Target, a SnoaL-like domain-containing protein: MSQTDIRTALTDLLFTPDLDLHEATDRHFAPDYRQRTDGEWADREGFVEHIAHLRTIVATGSVEVHDELYDGARYADRHTVEITKTDGSTVRTEVYVFGEFAPDGRFSRIEETTLMLHGSEADRNLGSAR

Starting design, an 87-residue minibinder: KKKKKKKKKGKKGKKGKSKKKRRLLKLLKKQKKPFREVRRYFRKQIRKAKKKGKDNGELKKLLKKFSAFKQLERLFMKMIKRAIKKN

Predicted structure:
Amino acid sequence: MSQTDIRTALTDLLFTPDLDLHEATDRHFAPDYRQRTDGEWADREGFVEHIAHLRTIVATGSVEVHDELYDGARYADRHTVEITKTDGSTVRTEVYVFGEFAPDGRFSRIEETTLMLHGSEADRNLGSAR
Amino acid sequence: KKKKKKKKKGKKGKKGKSKKKRRLLKLLKKQKKPFREVRRYFRKQIRKAKKKGKDNGELKKLLKKFSAFKQLERLFMKMIKRAIKKN
Repeated sequence: MSQTDIRTALTDLLFTPDLDLHEATDRHFAPDYRQRTDGEWADREGFVEHIAHLRTIVATGSVEVHDELYDGARYADRHTVEITKTDGSTVRTEVYVFGEFAPDGRFSRIEETTLMLHGSEADRNLGSAR
Repeated sequence: KKKKKKKKKGKKGKKGKSKKKRRLLKLLKKQKKPFREVRRYFRKQIRKAKKKGKDNGELKKLLKKFSAFKQLERLFMKMIKRAIKKN
């Protein structure tokens, strides 16, 4: 099967509020998914909790992938996420991703580093917030 | 004789392989500026945190983030270079 597109995964997770979060997660992330963000690991449950929290903050947003590479089961990209929060403020974050796919094409692992390009000090740890 | 060598070695054809390699070399070159800019950003923020005398955890978080970024930069570049060698 084809490997997950990060744009579609992030859109389903963060910018498609009518889509059930567990369904969005199951589409793109393997049952044993783990994510390391800015040096901190989360298992699949922790990841889902994080996205649930972000869904309470995000009104709209978009993803722009600047560079990406697929190499067998390995994946890497550099992308920007731009978010308008429910309070009307904006956050723009650049993200560096190194990932691995399960045999069925879902992500089994992502390691990422986040860099806030624009936003308030309160938003600086948004990528790890609960 | 000629045909046997082509069949044994030309599973993907030289044109397809050359095109993929060119894309990877372009990608490798493209990363120099963004990675340099991010390193510059972290160094600036770390200097600011030290200058303000904020030892309430801000500096520690910045150093941890910078360390994680440097690891990912290395992995990203290694992955591109490995893919180039394959093609």

The site lies mostly on the target's strands, where L69, A76, Y96, F98 and L115 offer nonpolar surface among charged residues such as E40, D67, D71 and R78. The binder meets it with two helices. Nothing here is measured in a lab: structures and outcomes alike are computed. Each candidate is compared with the parent, the best design so far.

## Candidate 1: K61E

Q: Binder K61, in helix 2, only grazes target N125. What is the call on K61E: keep, cut or indifferent?

A: Indifferent; predicted binding is flat. E61 grazes N125 too, so charge probably matters little this far out. The parent stays.

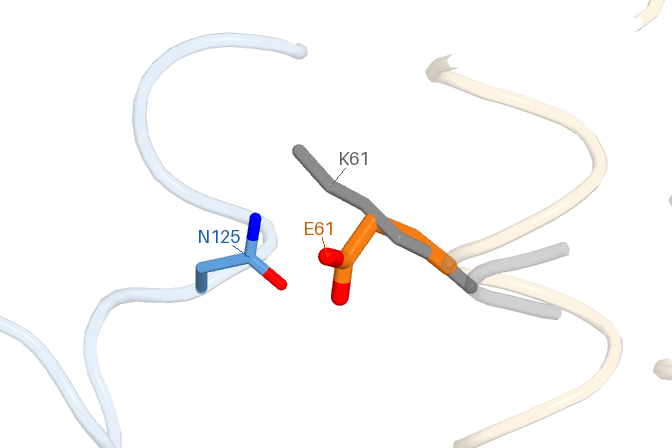
K61E near target N125, with the old side chain gray, the new one orange and target residues blue. Dashes in these pictures mark polar contacts in a single prediction; the discussion ignores those that don't recur across predictions.

## Candidate 2: F42L

Q: Binder F42, in helix 1, rests against target L115. Is the F42L variant predicted to bind more strongly than the parent, or more weakly?

A: More weakly, and it is dropped. No reliable bound arrangement emerges. The smaller leucine may cover L115 less well than the aromatic ring.

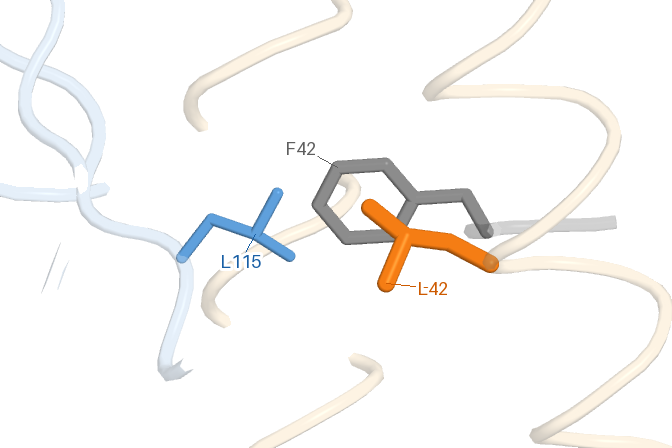
F42L laid onto the parent's pose, beside target L115.

## Candidate 3: L27M

Q: Binder L27, in helix 1, lies against target D67. Is L27M worth synthesizing for tighter binding?

A: Probably not; predicted binding is unchanged. M27 only brushes target D67 and E68, and binder Q31 stops packing on D67, suggesting that this packing contributes little. The parent stays.

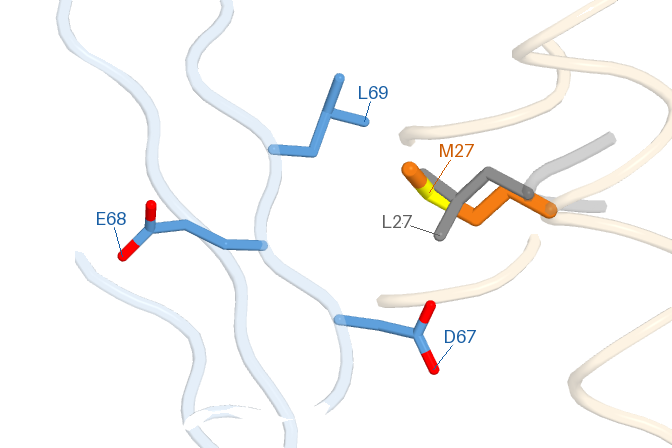
L27M with target D67, E68 and L69.

## Candidate 4: L72F

Q: Binder L72, in helix 2, contacts target E111, E112 and T113. Keep L72F, cut it, or indifferent?

A: Indifferent; computed binding holds level, so leucine stays. The ring settles on target Y96, V97 and F98 instead, while binder F35 loses its contact with Y96. Gains and losses may cancel.

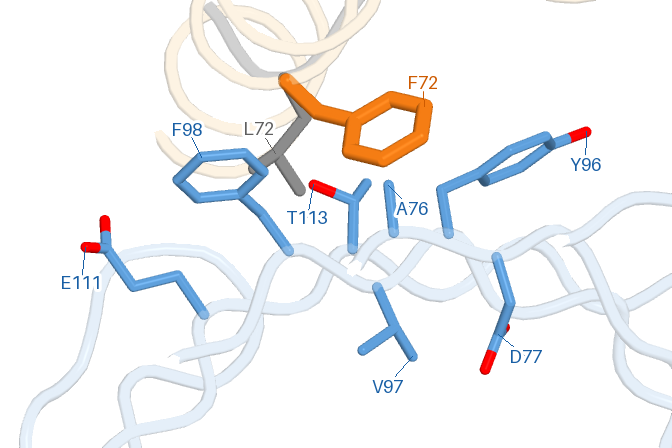
L72F with target Y96, V97, F98, E111, T113 and nearby residues.

## Candidate 5: Y41W

Q: Binder Y41, in helix 1, packs against target L115 and hydrogen-bonds to R124. Does Y41W make a stronger or weaker binder?

A: Neither; it is predicted to bind equivalently and is not adopted. Tryptophan keeps the L115 contact without the R124 bond, so that bond appears dispensable.

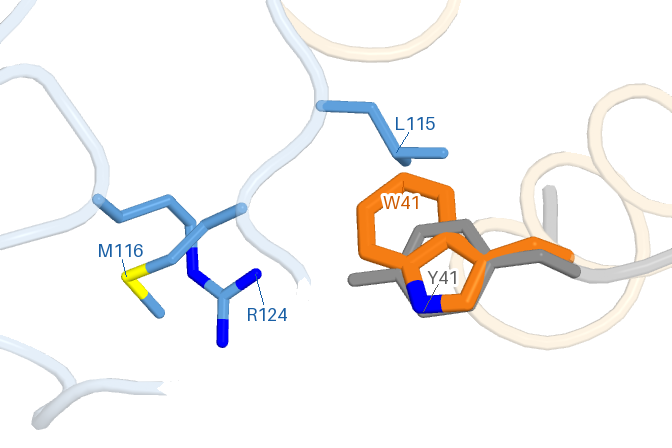
Y41W with target L115, M116 and R124.

## Candidate 6: M79E

Q: Binder M79, in helix 2, nestles among target L69, Y70, D71, R74, Y75, A76 and F98. Is M79E worth making?

A: No, it is predicted to bind worse, and the model cannot place it with confidence. Burying a carboxylate against nonpolar side chains, close to acidic D71, is probably costly.

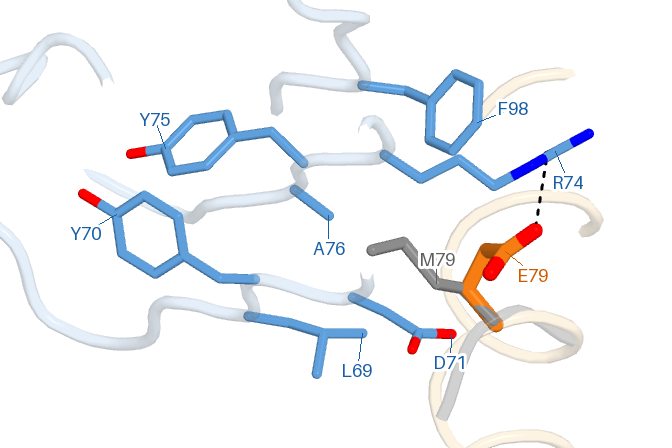
M79E with target L69, Y70, D71, R74, Y75, A76 and F98.

## Candidate 7: K30Y

Q: Binder K30, in helix 1, packs and forms a salt bridge with target D67, and hydrogen-bonds to the H66 backbone. What is the call on K30Y?

A: Cut; predicted binding worsens. No dependable pose is found. Tyrosine has no positive charge to pair with D67, which may explain the loss.

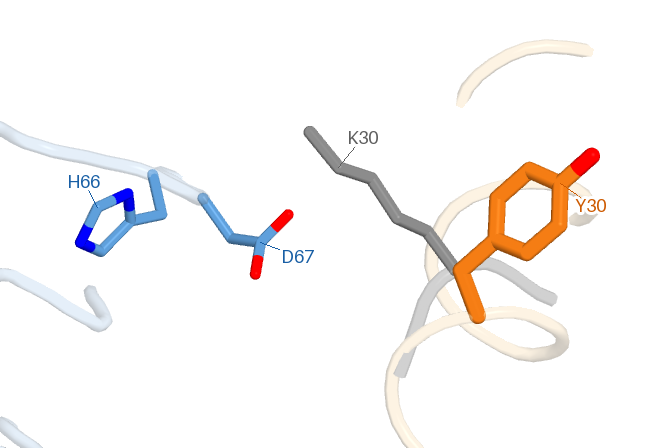
K30Y with target H66 and D67.

## Candidate 8: L24M

Q: Binder L24, in helix 1, leans on target L69. Is the L24M variant stronger or weaker than the parent?

A: Weaker, by prediction, so it is discarded. Its placement is uncertain, and the contacts do not explain why such a mild substitution hurts.

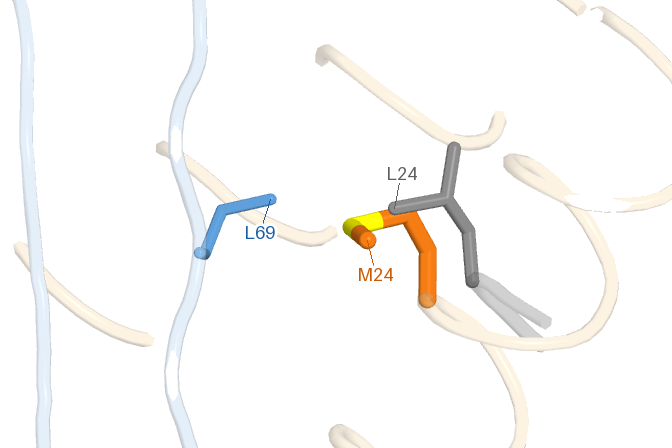
L24M beside target L69.

## Candidate 9: K30L

Q: Binder K30 engages target D67 and the H66 backbone. Would K30L be worth synthesizing?

A: No; expected binding is worse, again without a trustworthy pose. Both an aromatic and an aliphatic replacement now fall short, pointing to lysine's charged tip as the useful feature.

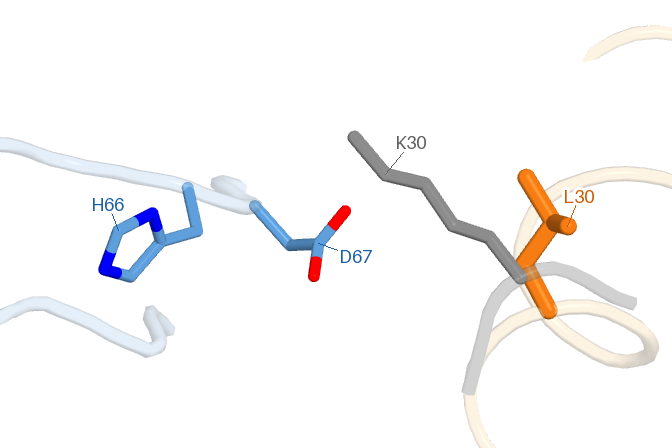
K30L with target H66 and D67.

## Candidate 10: M79L

Q: Binder M79 fills the patch around target L69, R74 and F98. Keep M79L, cut it, or indifferent?

A: Keep; predicted binding improves, making this the new parent. L79 holds target L69, D71, R74, Y75 and F98 but gives up Y70 and A76, while binder L72 trades target T113 for V97. Leucine is nonpolar, unlike glutamate, and less flexible than methionine, so it may settle here at lower cost.

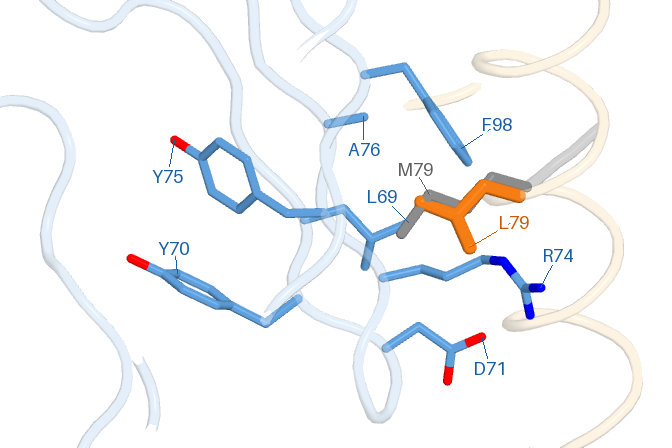
M79L with target L69, Y70, D71, R74, Y75, A76 and F98.

## Candidate 11: F69Y

Q: Binder F69, in helix 2, sits against target Y96 and T113. Does F69Y strengthen or weaken binding?

A: It weakens predicted binding and is left behind. Y69 touches the same residues, but binder L72 shifts from target Y96 and V97 toward E111 and T113. The added hydroxyl may crowd the spot or be buried without a partner.

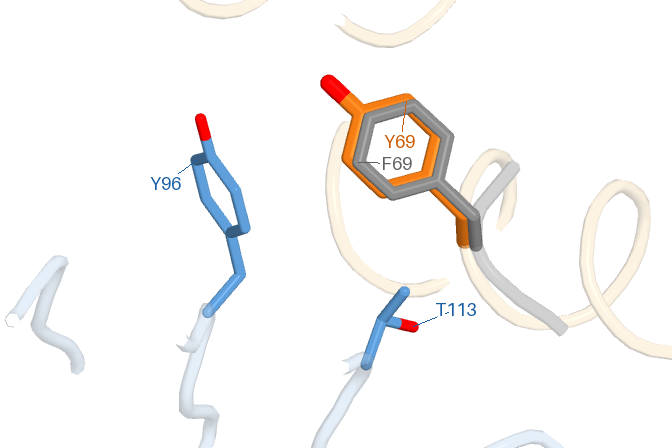
F69Y with target Y96 and T113.

## Candidate 12: F35K

Q: Binder F35, in helix 1, touches target Y96. Is F35K worth making for tighter binding?

A: Probably not; modelled binding is about the same, and F35 stays. Lysine finds no lasting partner, while binder V38 gains contact with target L115 and binder K65 with T114. These may compensate, or the ring may contribute little.

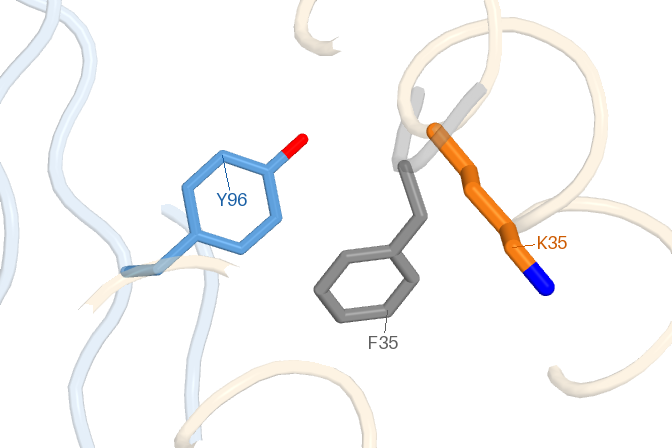
F35K beside target Y96.

## Candidate 13: P34G

Q: Binder P34, in helix 1, packs against target R78. What is the call on P34G?

A: Keep; predicted binding improves, and this becomes the parent. G34 merely skims target Y96. Binder V38 gains contact with target L115, while binder K30 loses its bond to the H66 backbone. The helix may settle differently, but the contacts offer no clear explanation.

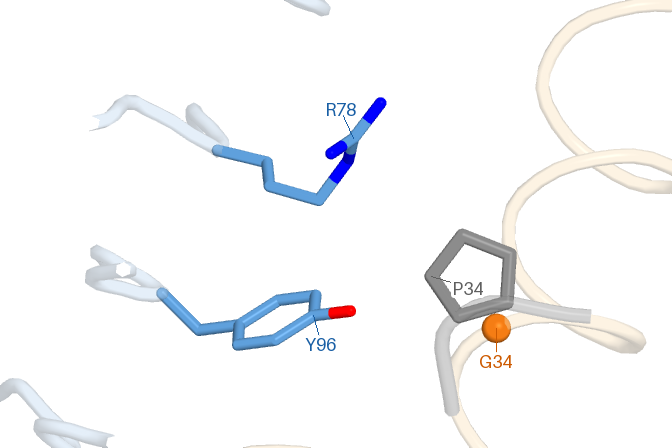
P34G with target R78 and Y96.

## Candidate 14: F76W

Q: Binder F76, in helix 2, lies on target A76 and D77. Is the F76W variant stronger or weaker than the parent?

A: Much stronger, by prediction, and it is carried forward. W76 keeps both contacts and hydrogen-bonds to the target's V97 backbone, while binder L79 regains target A76. The indole NH, a donor that phenylalanine lacks, probably anchors the larger ring against the strands.

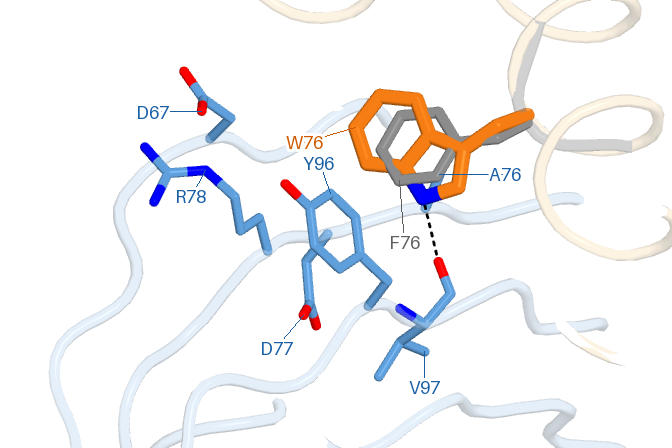
F76W with target A76, D77, V97 and nearby residues.

## Candidate 15: Q31M

Q: Binder Q31, in helix 1, hydrogen-bonds to target D67. Is Q31M worth synthesizing?

A: Yes, likely so; predicted binding improves, and it becomes the parent. M31 packs against target D67 and Y96, and binder F69 also picks up Y96. Nonpolar packing around that ring seems to outweigh the lost hydrogen bond.

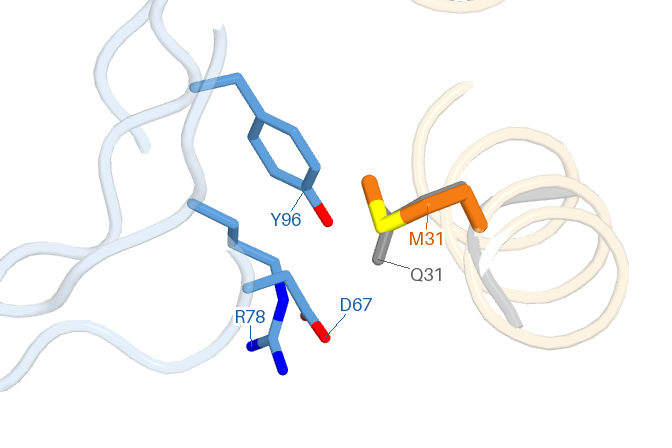
Q31M with target D67, R78 and Y96.

## Candidate 16: G34P

Q: Binder G34 only skims target Y96. Keep G34P, cut it, or indifferent?

A: Indifferent; computed binding is flat, so glycine stays. Proline contacts target R78 and Y96, and binder K30 recovers its H66 backbone bond. Glycine's earlier advantage does not recur with W76 and M31 present, so it may depend on context.

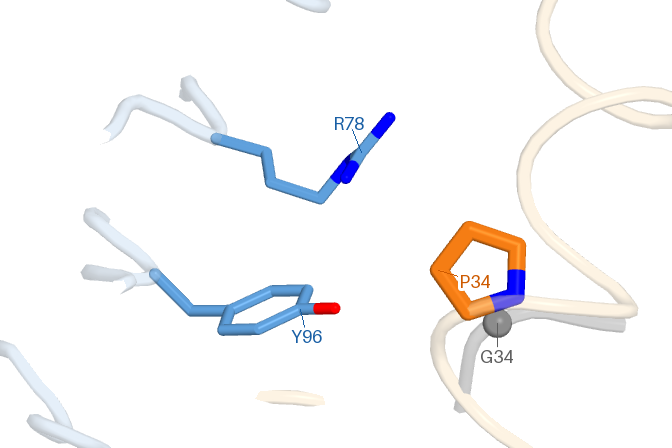
G34P with target R78 and Y96.

## Candidate 17: G13E

Q: Binder G13, in a loop, has no consistent target contact. Does G13E make a stronger or weaker binder?

A: Neither; it is predicted to bind equivalently. Glutamate finds no stable partner either, probably being too far from the target. The parent stays.

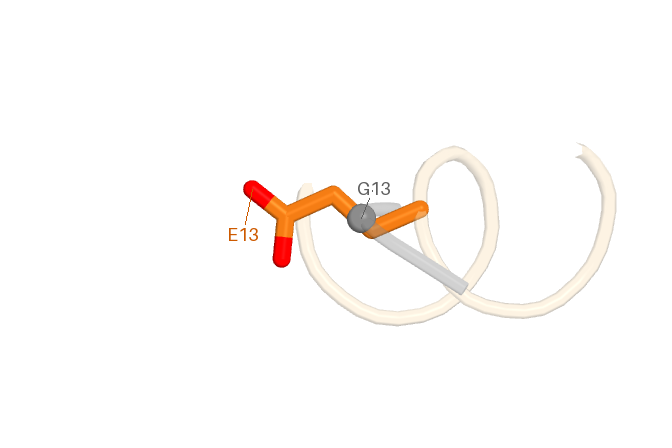
G13E, with no target residue close enough to draw.

## Candidate 18: L75M

Q: Binder L75, in helix 2, rests on target F98. Is L75M worth making?

A: Probably not; expected binding is unchanged, and leucine stays. M75 keeps F98 and reaches target E111 as binder L72 lets go of it, apparently an even exchange.

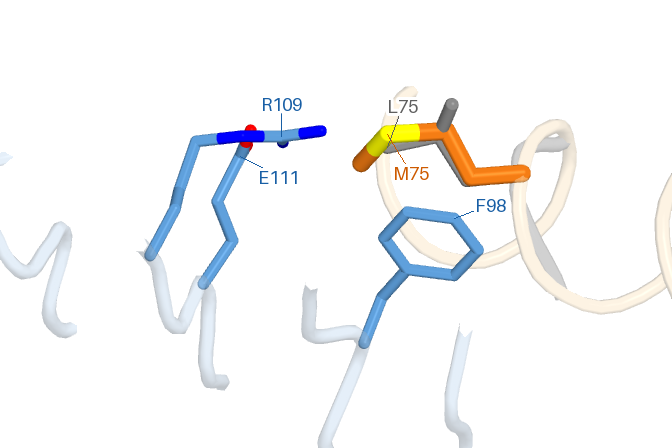
L75M with target F98, R109 and E111.

## Candidate 19: R82K

Q: Binder R82, in helix 2, has only a glancing contact with target D71. What is the call on R82K?

A: Indifferent; predicted binding is flat, so it is not adopted. K82 forms a salt bridge with D71, but binder K86 already pairs with that residue, and a second partner may add little.

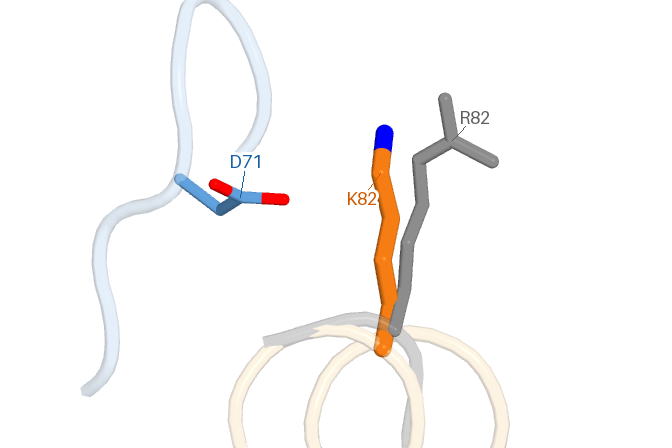
R82K beside target D71.

## The final design

The best design is candidate 15, carrying Q31M/P34G/F76W/M79L. It is predicted to bind far better than the start, with a confidently modelled interface.

Final sequence: KKKKKKKKKGKKGKKGKSKKKRRLLKLLKKMKKGFREVRRYFRKQIRKAKKKGKDNGELKKLLKKFSAFKQLERLWMKLIKRAIKKN

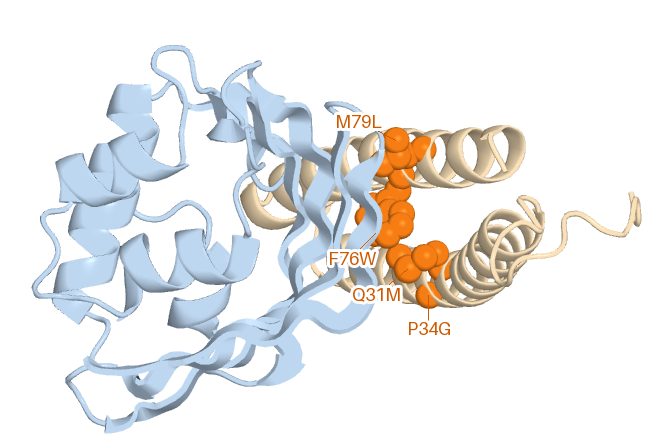
The whole final complex, with the target pale blue, the binder pale orange and side chains that differ from the start as orange spheres.

The predictions favor a mostly nonpolar core on the target's strands. Tryptophan at binder position 76 gives the largest gain, packing against target A76 and D77 and hydrogen-bonding to the backbone. They also favor leucine at 79 near target L69 and F98, methionine at 31 and phenylalanine at 69 against target Y96, and phenylalanine at 42 against target L115. At the edge, they favor lysine at 30 opposite target D67.

The substitutions to avoid, on these predictions, are glutamate at 79, tyrosine at 69, leucine at 42, methionine at 24, and tyrosine or leucine at 30. Binder positions 13, 27, 35, 41, 61, 72, 75 and 82 each tolerate the one replacement tried, and glycine's benefit at 34 appears to depend on its surroundings.